The target was a hemerythrin-like domain-containing protein, with this sequence: MTLSVPQCAPALAPDLQLGHPEVDTIHAEYVQLLDLTDSATDEAFVAALDTWIAHTEQHFAQEESWMEATNFGPRHCHTGHHRHVLEVAGLVRAKIVDEGRFDLGRRLVSEAREWFTHHVATMDSMMVNHLREHGIAHAA

The starting antibody Fv, numbered sequentially along each chain, was: VH: QITLKESGPTLVKPTQTLTLTCTVSGFLVSDYAVHWIRQPPGKALEWLGVIDFGDGTDYNAAFMSRLTITKDNSKNQVVLTMNNMDPVDTATYYCARHQLFSLLFDYWGQGTLVTVSS VL: DIQMTQSPSSLSASVGDRVTITCKASQDIDDLVAWYQQKPGKAPKLLIYDATLRYTGVPDRFSGSGYGTDFTFTISSLQPEDIATYFCQQTLTISATFGQGTKLEIK

The two are predicted to dock like this:
Amino acid sequence: MTLSVPQCAPALAPDLQLGHPEVDTIHAEYVQLLDLTDSATDEAFVAALDTWIAHTEQHFAQEESWMEATNFGPRHCHTGHHRHVLEVAGLVRAKIVDEGRFDLGRRLVSEAREWFTHHVATMDSMMVNHLREHGIAHAA
Amino acid sequence: QITLKESGPTLVKPTQTLTLTCTVSGFLVSDYAVHWIRQPPGKALEWLGVIDFGDGTDYNAAFMSRLTITKDNSKNQVVLTMNNMDPVDTATYYCARHQLFSLLFDYWGQGTLVTVSS
Amino acid sequence: DIQMTQSPSSLSASVGDRVTITCKASQDIDDLVAWYQQKPGKAPKLLIYDATLRYTGVPDRFSGSGYGTDFTFTISSLQPEDIATYFCQQTLTISATFGQGTKLEIK
């Protein structure tokens, strides 16, 4: 019986990689959870969305902790983005649960993917470069 | 095709209440935040307020005592009500939307000029 | 409120010229700025968002740059149809604020 090679989390697309192992891992998990939510049936959608929300909350909290510890200049604006994303996700979740708006939930997933691509290329890239200059966890 | 169209009176007397309707096609007002923004002649754009897809509202503090924004999902309309109009409120009034996460206005109505005079 | 201070207030240039307009935010807004074109009697039209990204169908002569508080909008080679007023907007908060505009004229 041939055992399958243990599968790592799907690799983040090269153009989304920032060269910081912890950040790149969290971002790969973010994409994976969005993909799972996107492919979920309506019956499984809210549970998948909740997993993505919980992961995103932890992801944003970690980034905010790093930014605060290094006195990253744009951290308040960065934190504002994070709060906005989570507020919108909460509102959409409520409309799915209360009104059956799975169509709105699926639009959320699509927009979260587009938002993520830009966020990584701009804000997270600048944050990662700052963390490296200040000796916080990074690729060796 | 996405469109927004403002409609309502073009002339209002001082102290009267203005009611403008934004009629939307190509998307549902239950799915997007819709804003009201005005532009006095020759002046900068001025944000008035928003109703989001969760029916939450927020208003510019300078106008909040006079503004109400509501929506009618069955007619796909957003309604601005502005009390106690004054000649300084003469402006072109626009409705506009943004996406779920982005706070930029990707689609605007053509605007309607409202003149406030006796 | 986040204030957007735009300069110059008016600008006259020749066809083919490079045109540069600036906006300064009263606080750090990352790259959360949009640029609009408004022709007389018309609604604003979105050109640039997130400081550098062109909206769909916008010609590549329009570009933007900046991060933090200082933002620049550029038309690389001015065309006759570019006569308009150009506005910046901060997109950080739901209560949008706009620059006062730059009226662009062709010599």

All structures and binding effects described here came from computation, and none was measured.

## Variant 1: heavy F101L/light D30M

The heavy F101L/light D30M variant was predicted to bind the target far more tightly than the starting design. In CDR-H3, heavy L101 filled the same largely nonpolar pocket as the phenylalanine (target V85, V88, L108, E111, A112 and W115), kept the backbone hydrogen bond to target H84 and added one to E111. In CDR-L1, light D30 had rested against target M123 alone, whereas methionine spread across T122, M123 and M126, a greasy patch that probably suited it better than a carboxylate.

Elsewhere, light L92 gained a backbone hydrogen bond to target H81, and heavy F53 lost one to target K95. This comparison could not divide the credit between the two changes, and both went into the working design.

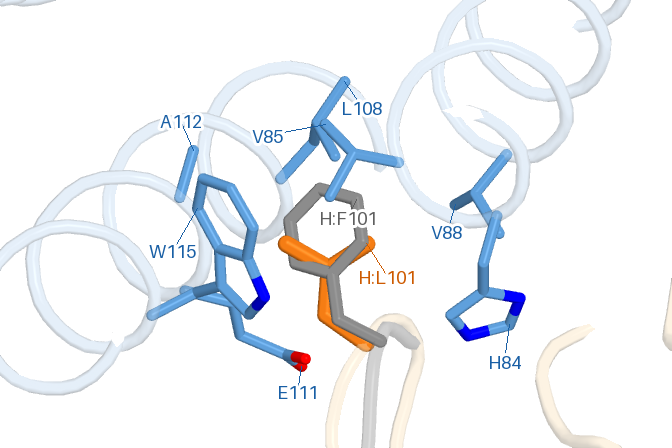
Heavy F101L among target H84, V88, L108, E111 and W115, with the old side chain gray, the new one orange and target residues blue. Dashes in these pictures mark polar contacts in a single prediction; the discussion ignores those that don't recur across predictions.

## Variant 2: heavy Q99T

Heavy Q99T left the antibody about as potent a binder as the working design, according to the prediction. This CDR-H3 glutamine had only grazed target R107 and E111, and threonine still brushed E111, so there was apparently little to lose. The change was not kept.

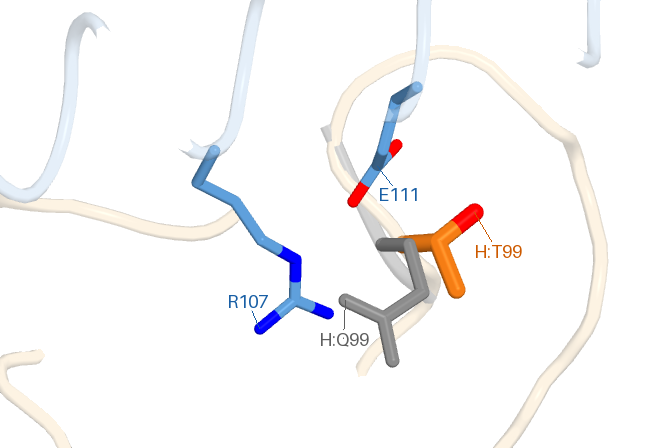
Heavy Q99T beside target R107 and E111.

## Variant 3: light T93F

With light T93F, predicted binding held roughly steady. Neither side chain made a lasting contact with the target from this CDR-L3 position, and an aromatic ring generally adds little without a surface to lie against. Threonine stayed.

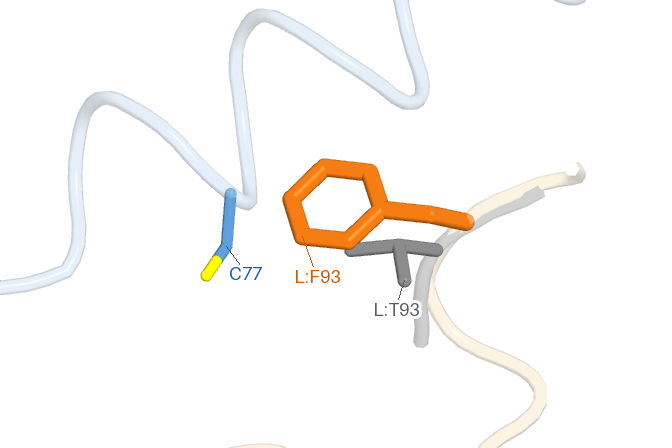
Light T93F, shown with target C77.

## Variant 4: heavy D52A/L101R

The complex with the heavy D52A/L101R variant was predicted to be far weaker than with the working design. No reliable binding arrangement emerged, so there were no new contacts to interpret. Heavy D52 had only skimmed target L91, while heavy L101 had occupied the nonpolar pocket. The cost of burying arginine's charge there was a plausible cause, but neither change was tested alone. Both were dropped.

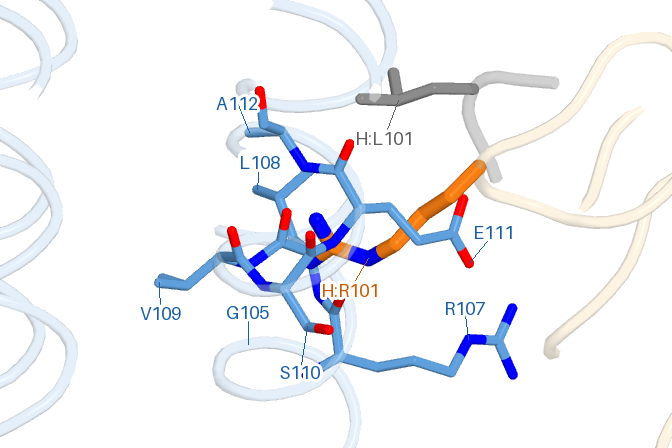
Heavy L101R laid onto the earlier design's pose, near target R107, L108, E111 and A112.

## Variant 5: heavy L101F

Heavy L101F made the antibody a less potent binder in the prediction. The restored phenylalanine touched the same pocket residues and retained the backbone hydrogen bond to target E111, but the one to H84 disappeared, and neighbouring heavy L100 lost contact with target L104.

Because light M30 was still present, this reversal showed that leucine made its own contribution. Its smaller, branched side chain may have seated the loop better than a flat ring, and it was retained.

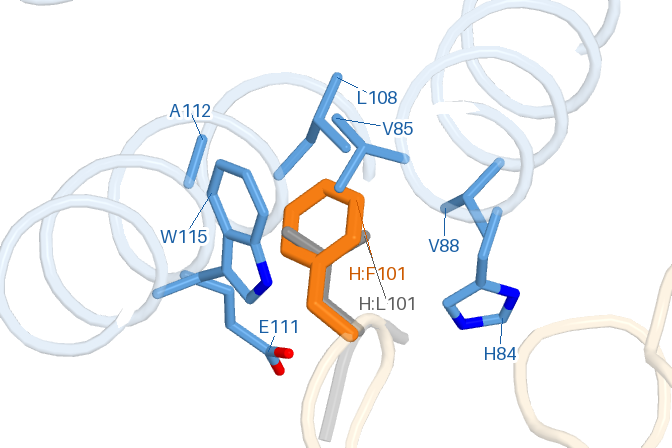
Heavy L101F surrounded by target H84, V85, V88, L108, E111 and W115.

## Variant 6: heavy D31W

With heavy D31W, computed binding deteriorated sharply. The CDR-H1 aspartate had formed a salt bridge with target R101, leaned on L104 and made a backbone hydrogen bond to R107. The variant could not be placed on the target with confidence, but a bulky, neutral indole cannot form that salt bridge, which may explain the loss. Aspartate stayed.

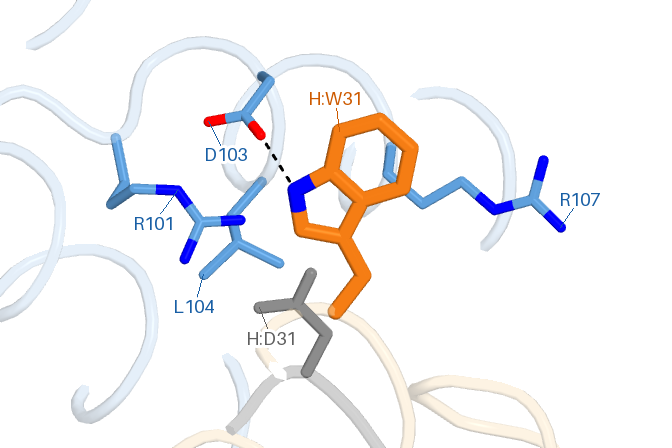
Heavy D31W with target R101, D103, L104 and R107.

## Variant 7: light M30L

The light M30L variant was predicted to bind about as tightly as the working design. Leucine covered target T122, M123 and M126 just as methionine had, suggesting that the patch needed a nonpolar partner of about this size and had no special use for sulfur. Methionine was kept.

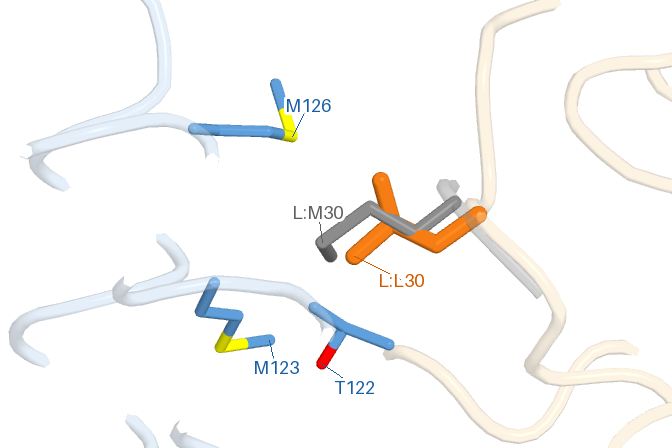
Light M30L against target T122, M123 and M126.

## Variant 8: light L32N

Light L32N raised the antibody's expected binding potency over that of the working design. Leucine had been lying against target H118, which asparagine only just reached. Meanwhile, heavy L100 picked up target V92, and heavy L101 lost its backbone hydrogen bond to target H84.

These contacts did not readily explain the gain, although a polar amide may have been more comfortable beside the histidine. Light N32 joined the working design.

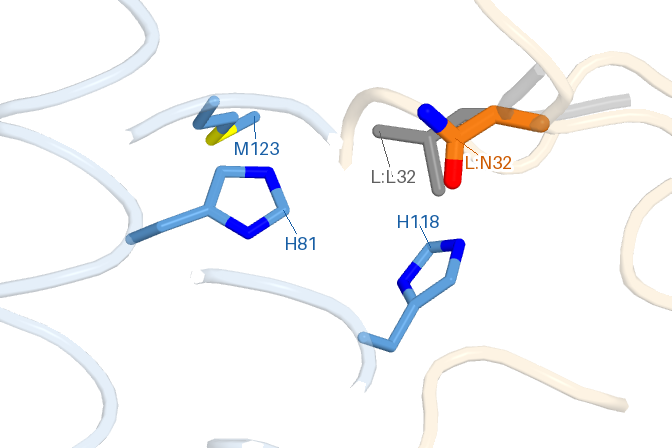
Light L32N near target H81, H118 and M123.

## Variant 9: light L53T

With light L53T, modelled binding stayed about level with the working design. By this stage the CDR-L2 leucine had no persistent contact with the target, and threonine found none either, so the change in size and polarity probably mattered little. It was not adopted.

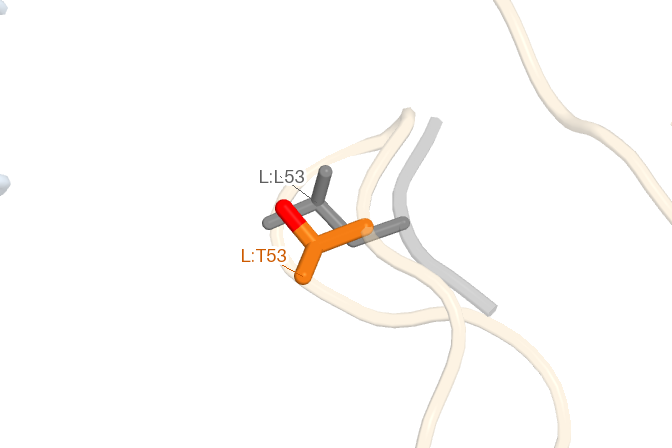
Light L53T, with no target residue close enough to be drawn.

## Variant 10: heavy Q99T

The heavy Q99T variant, now built on the design containing light N32, again had a predicted affinity close to the working design's. Threonine lightly touched target E111 and no longer reached R107. Surrounding contacts were reshuffled without net benefit: heavy D31 gained a salt bridge to target K95 and light Y49 a hydrogen bond to target E114, while target R107 lost its packing with heavy Y32 and came near the like charge of heavy R97. Glutamine remained.

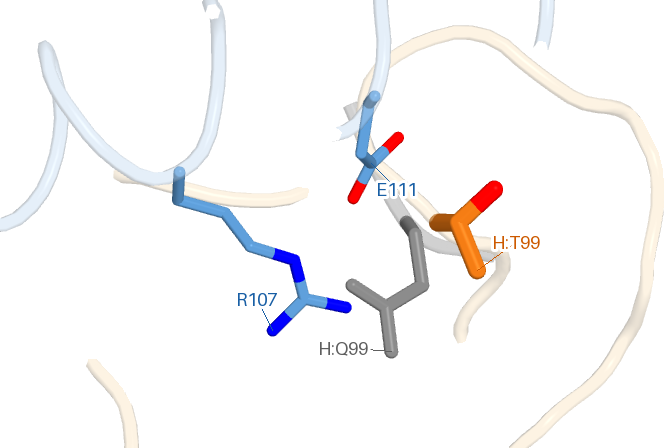
Heavy Q99T next to target R107 and E111.

## Variant 11: light D31T

Light D31T lowered the predicted binding potency. Aspartate had both packed against and hydrogen-bonded to target H118, whereas threonine made only glancing contact with T122 and M126. The antibody also shifted on the target, with light M30 trading target T122 for P74 and light L92 losing its backbone hydrogen bond to target H81. A carboxylate is a good partner for histidine, and this pair probably helped position the light chain. The change was discarded.

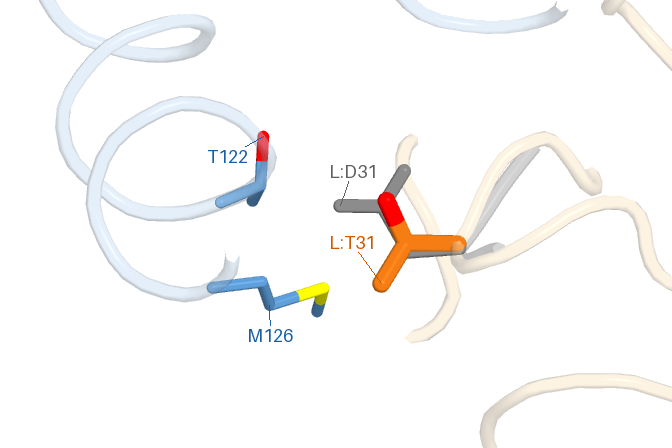
Light D31T near target T122 and M126, with the old binder laid onto the new pose.

## Variant 12: light M30D/D31T

With light M30D/D31T, predicted binding fell below that of the working design. Light D30 kept target M123 but exchanged T122 and M126 for P74 and C77, while light T31 settled on target M126 without the hydrogen bond to H118. Light D50 also left target H118, and light L92 lost its bond to target H81. Moving the negative charge one position along the loop thus did not appear to replace light D31. Neither change was kept.

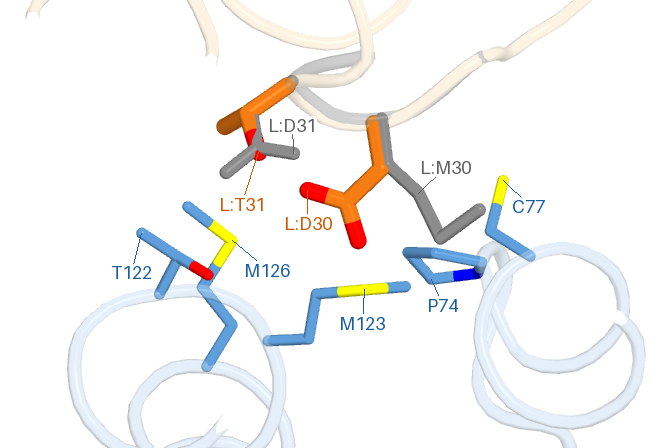
Light M30D/D31T with target P74, C77, T122, M123 and M126, the old binder laid onto the new pose.

## Variant 13: light M30D

The complex with the light M30D variant was computed to be less tight than with the working design. Aspartate touched target C77 and M123, giving up T122 and M126. Light D31 no longer packed against target H118, and the bond between light L92 and target H81 was again missing. With the change now isolated, and leucine tolerated earlier, the likely reading was that a short, charged side chain suited this methionine-rich patch poorly. Light M30 stayed.

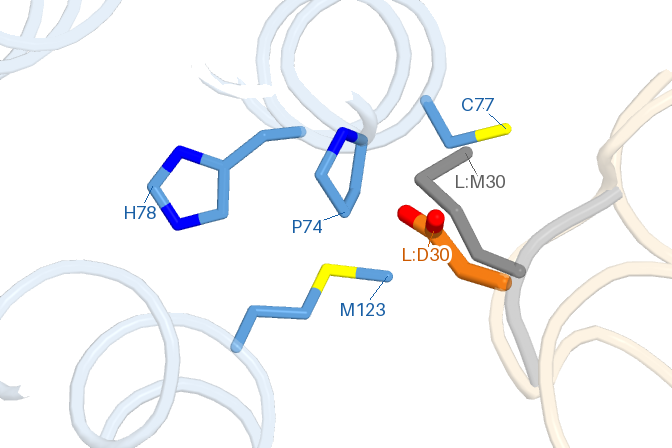
Light M30D near target P74, C77, H78 and M123, with the old binder laid onto the new pose.

## Variant 14: heavy D31Y

Heavy D31Y rendered the antibody a far less potent binder in the prediction. Tyrosine lay against target R101 and D103, hydrogen-bonded to D103 and made a backbone hydrogen bond to R107, but the salt bridge with R101 and the contact with L104 were gone. Together with the tryptophan result, this suggested a need for aspartate's charge, its small size, or both. The change was rejected.

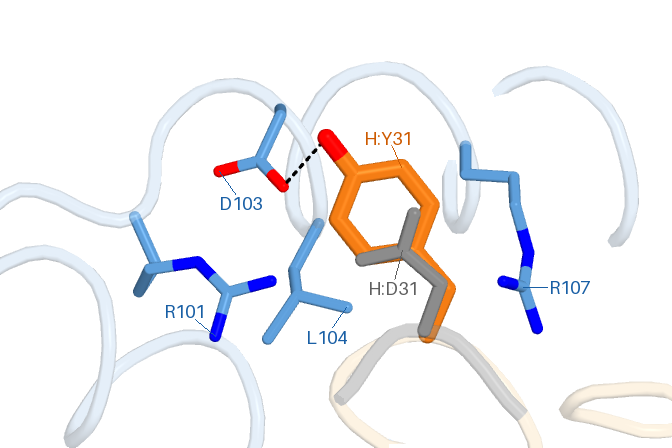
Heavy D31Y among target R101, D103, L104 and R107, with the old binder laid onto the new pose.

## Variant 15: heavy L101W

With heavy L101W, modelled binding dropped far below that of the working design. Tryptophan preserved leucine's pocket contacts and even reached target W52, although heavy L100 lost target V92. The contacts alone did not account for so large a drop. Since phenylalanine had also fared worse than leucine, the pocket may have been too cramped for aromatic rings. Leucine was retained.

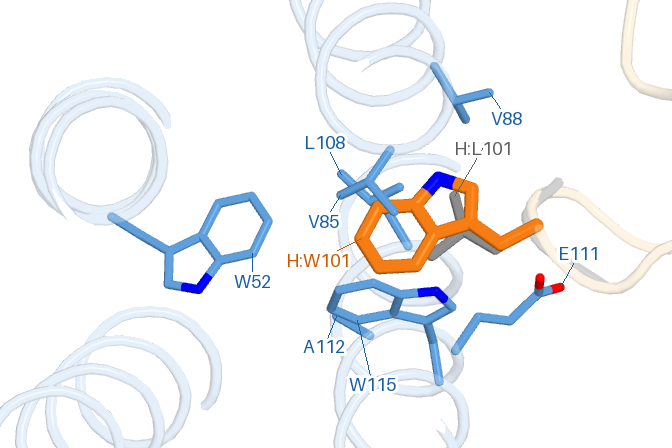
Heavy L101W with target W52, V85, V88, L108, E111 and W115.

## Variant 16: heavy F53L

The heavy F53L variant was predicted to bind more tightly than the working design. In CDR-H2, phenylalanine had contacted target V88, L91, V92 and K95, while leucine touched only L91 and K95. No new contact explained the improvement. Possibly the smaller aliphatic side chain fitted more easily against this helix, where heavy L100 also reached target V92. The change was carried forward.

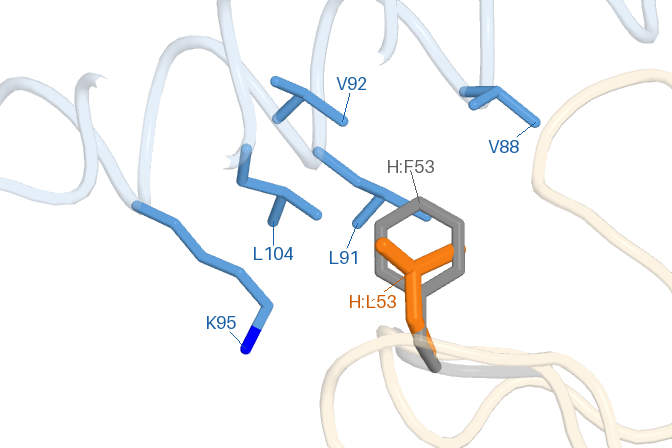
Heavy F53L beside target V88, L91, V92, K95 and L104.

## Variant 17: heavy Q99K

Heavy Q99K left the expected binding potency about equal to the working design's. Lysine packed against target E111, which glutamine had merely brushed, but no salt bridge appeared despite the opposite charges. Heavy D31 also lost its backbone hydrogen bond to target R107, perhaps offsetting any gain. Glutamine stayed.

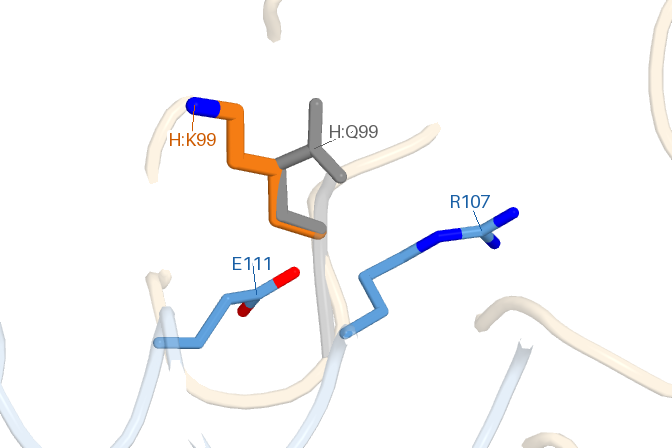
Heavy Q99K alongside target R107 and E111.

## The resulting design and what the target wanted

The best design overall was variant 16, which combined heavy F53L/F101L with light D30M/L32N. It had a confidently modelled interface and was predicted to bind far better than the starting antibody.

Its sequence was: VH: QITLKESGPTLVKPTQTLTLTCTVSGFLVSDYAVHWIRQPPGKALEWLGVIDLGDGTDYNAAFMSRLTITKDNSKNQVVLTMNNMDPVDTATYYCARHQLLSLLFDYWGQGTLVTVSS VL: DIQMTQSPSSLSASVGDRVTITCKASQDIMDNVAWYQQKPGKAPKLLIYDATLRYTGVPDRFSGSGYGTDFTFTISSLQPEDIATYFCQQTLTISATFGQGTKLEIK

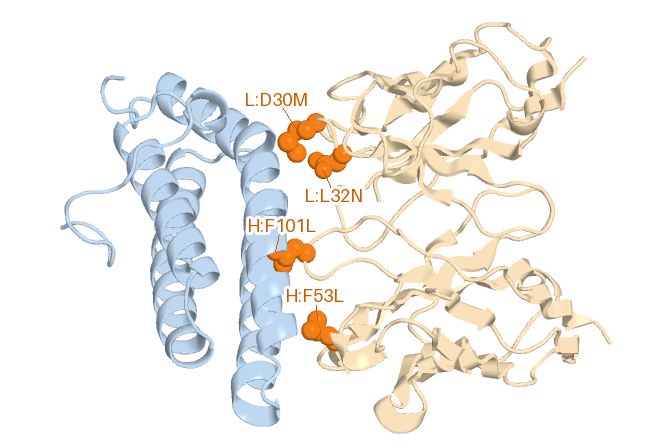
The whole final complex, with the target pale blue, the binder pale orange and the side chains that differ from the start as orange spheres.

On the heavy chain, the predictions favored medium-sized aliphatic side chains against the target's helices. Heavy L101 filled the pocket around target V85, V88, L108, A112 and W115, heavy L100 (never varied) packed beside it, and heavy L53 rested on target L91 and K95. They also favored a small acidic residue at heavy 31, paired with target R101.

On the light chain, they favored methionine or leucine at position 30 for target T122, M123 and M126, aspartate at 31 for target H118, and, for less clear reasons, asparagine over leucine at 32. The changes tried at heavy 99, light 53 and light 93 made little difference.

The choices to avoid, by these predictions, were aromatic rings at heavy 31 and 101, phenylalanine at heavy 53, aspartate at light 30, threonine at light 31 and probably a buried charge at heavy 101. Matching size and chemistry to each patch was a better guide to predicted affinity than reaching more of the target.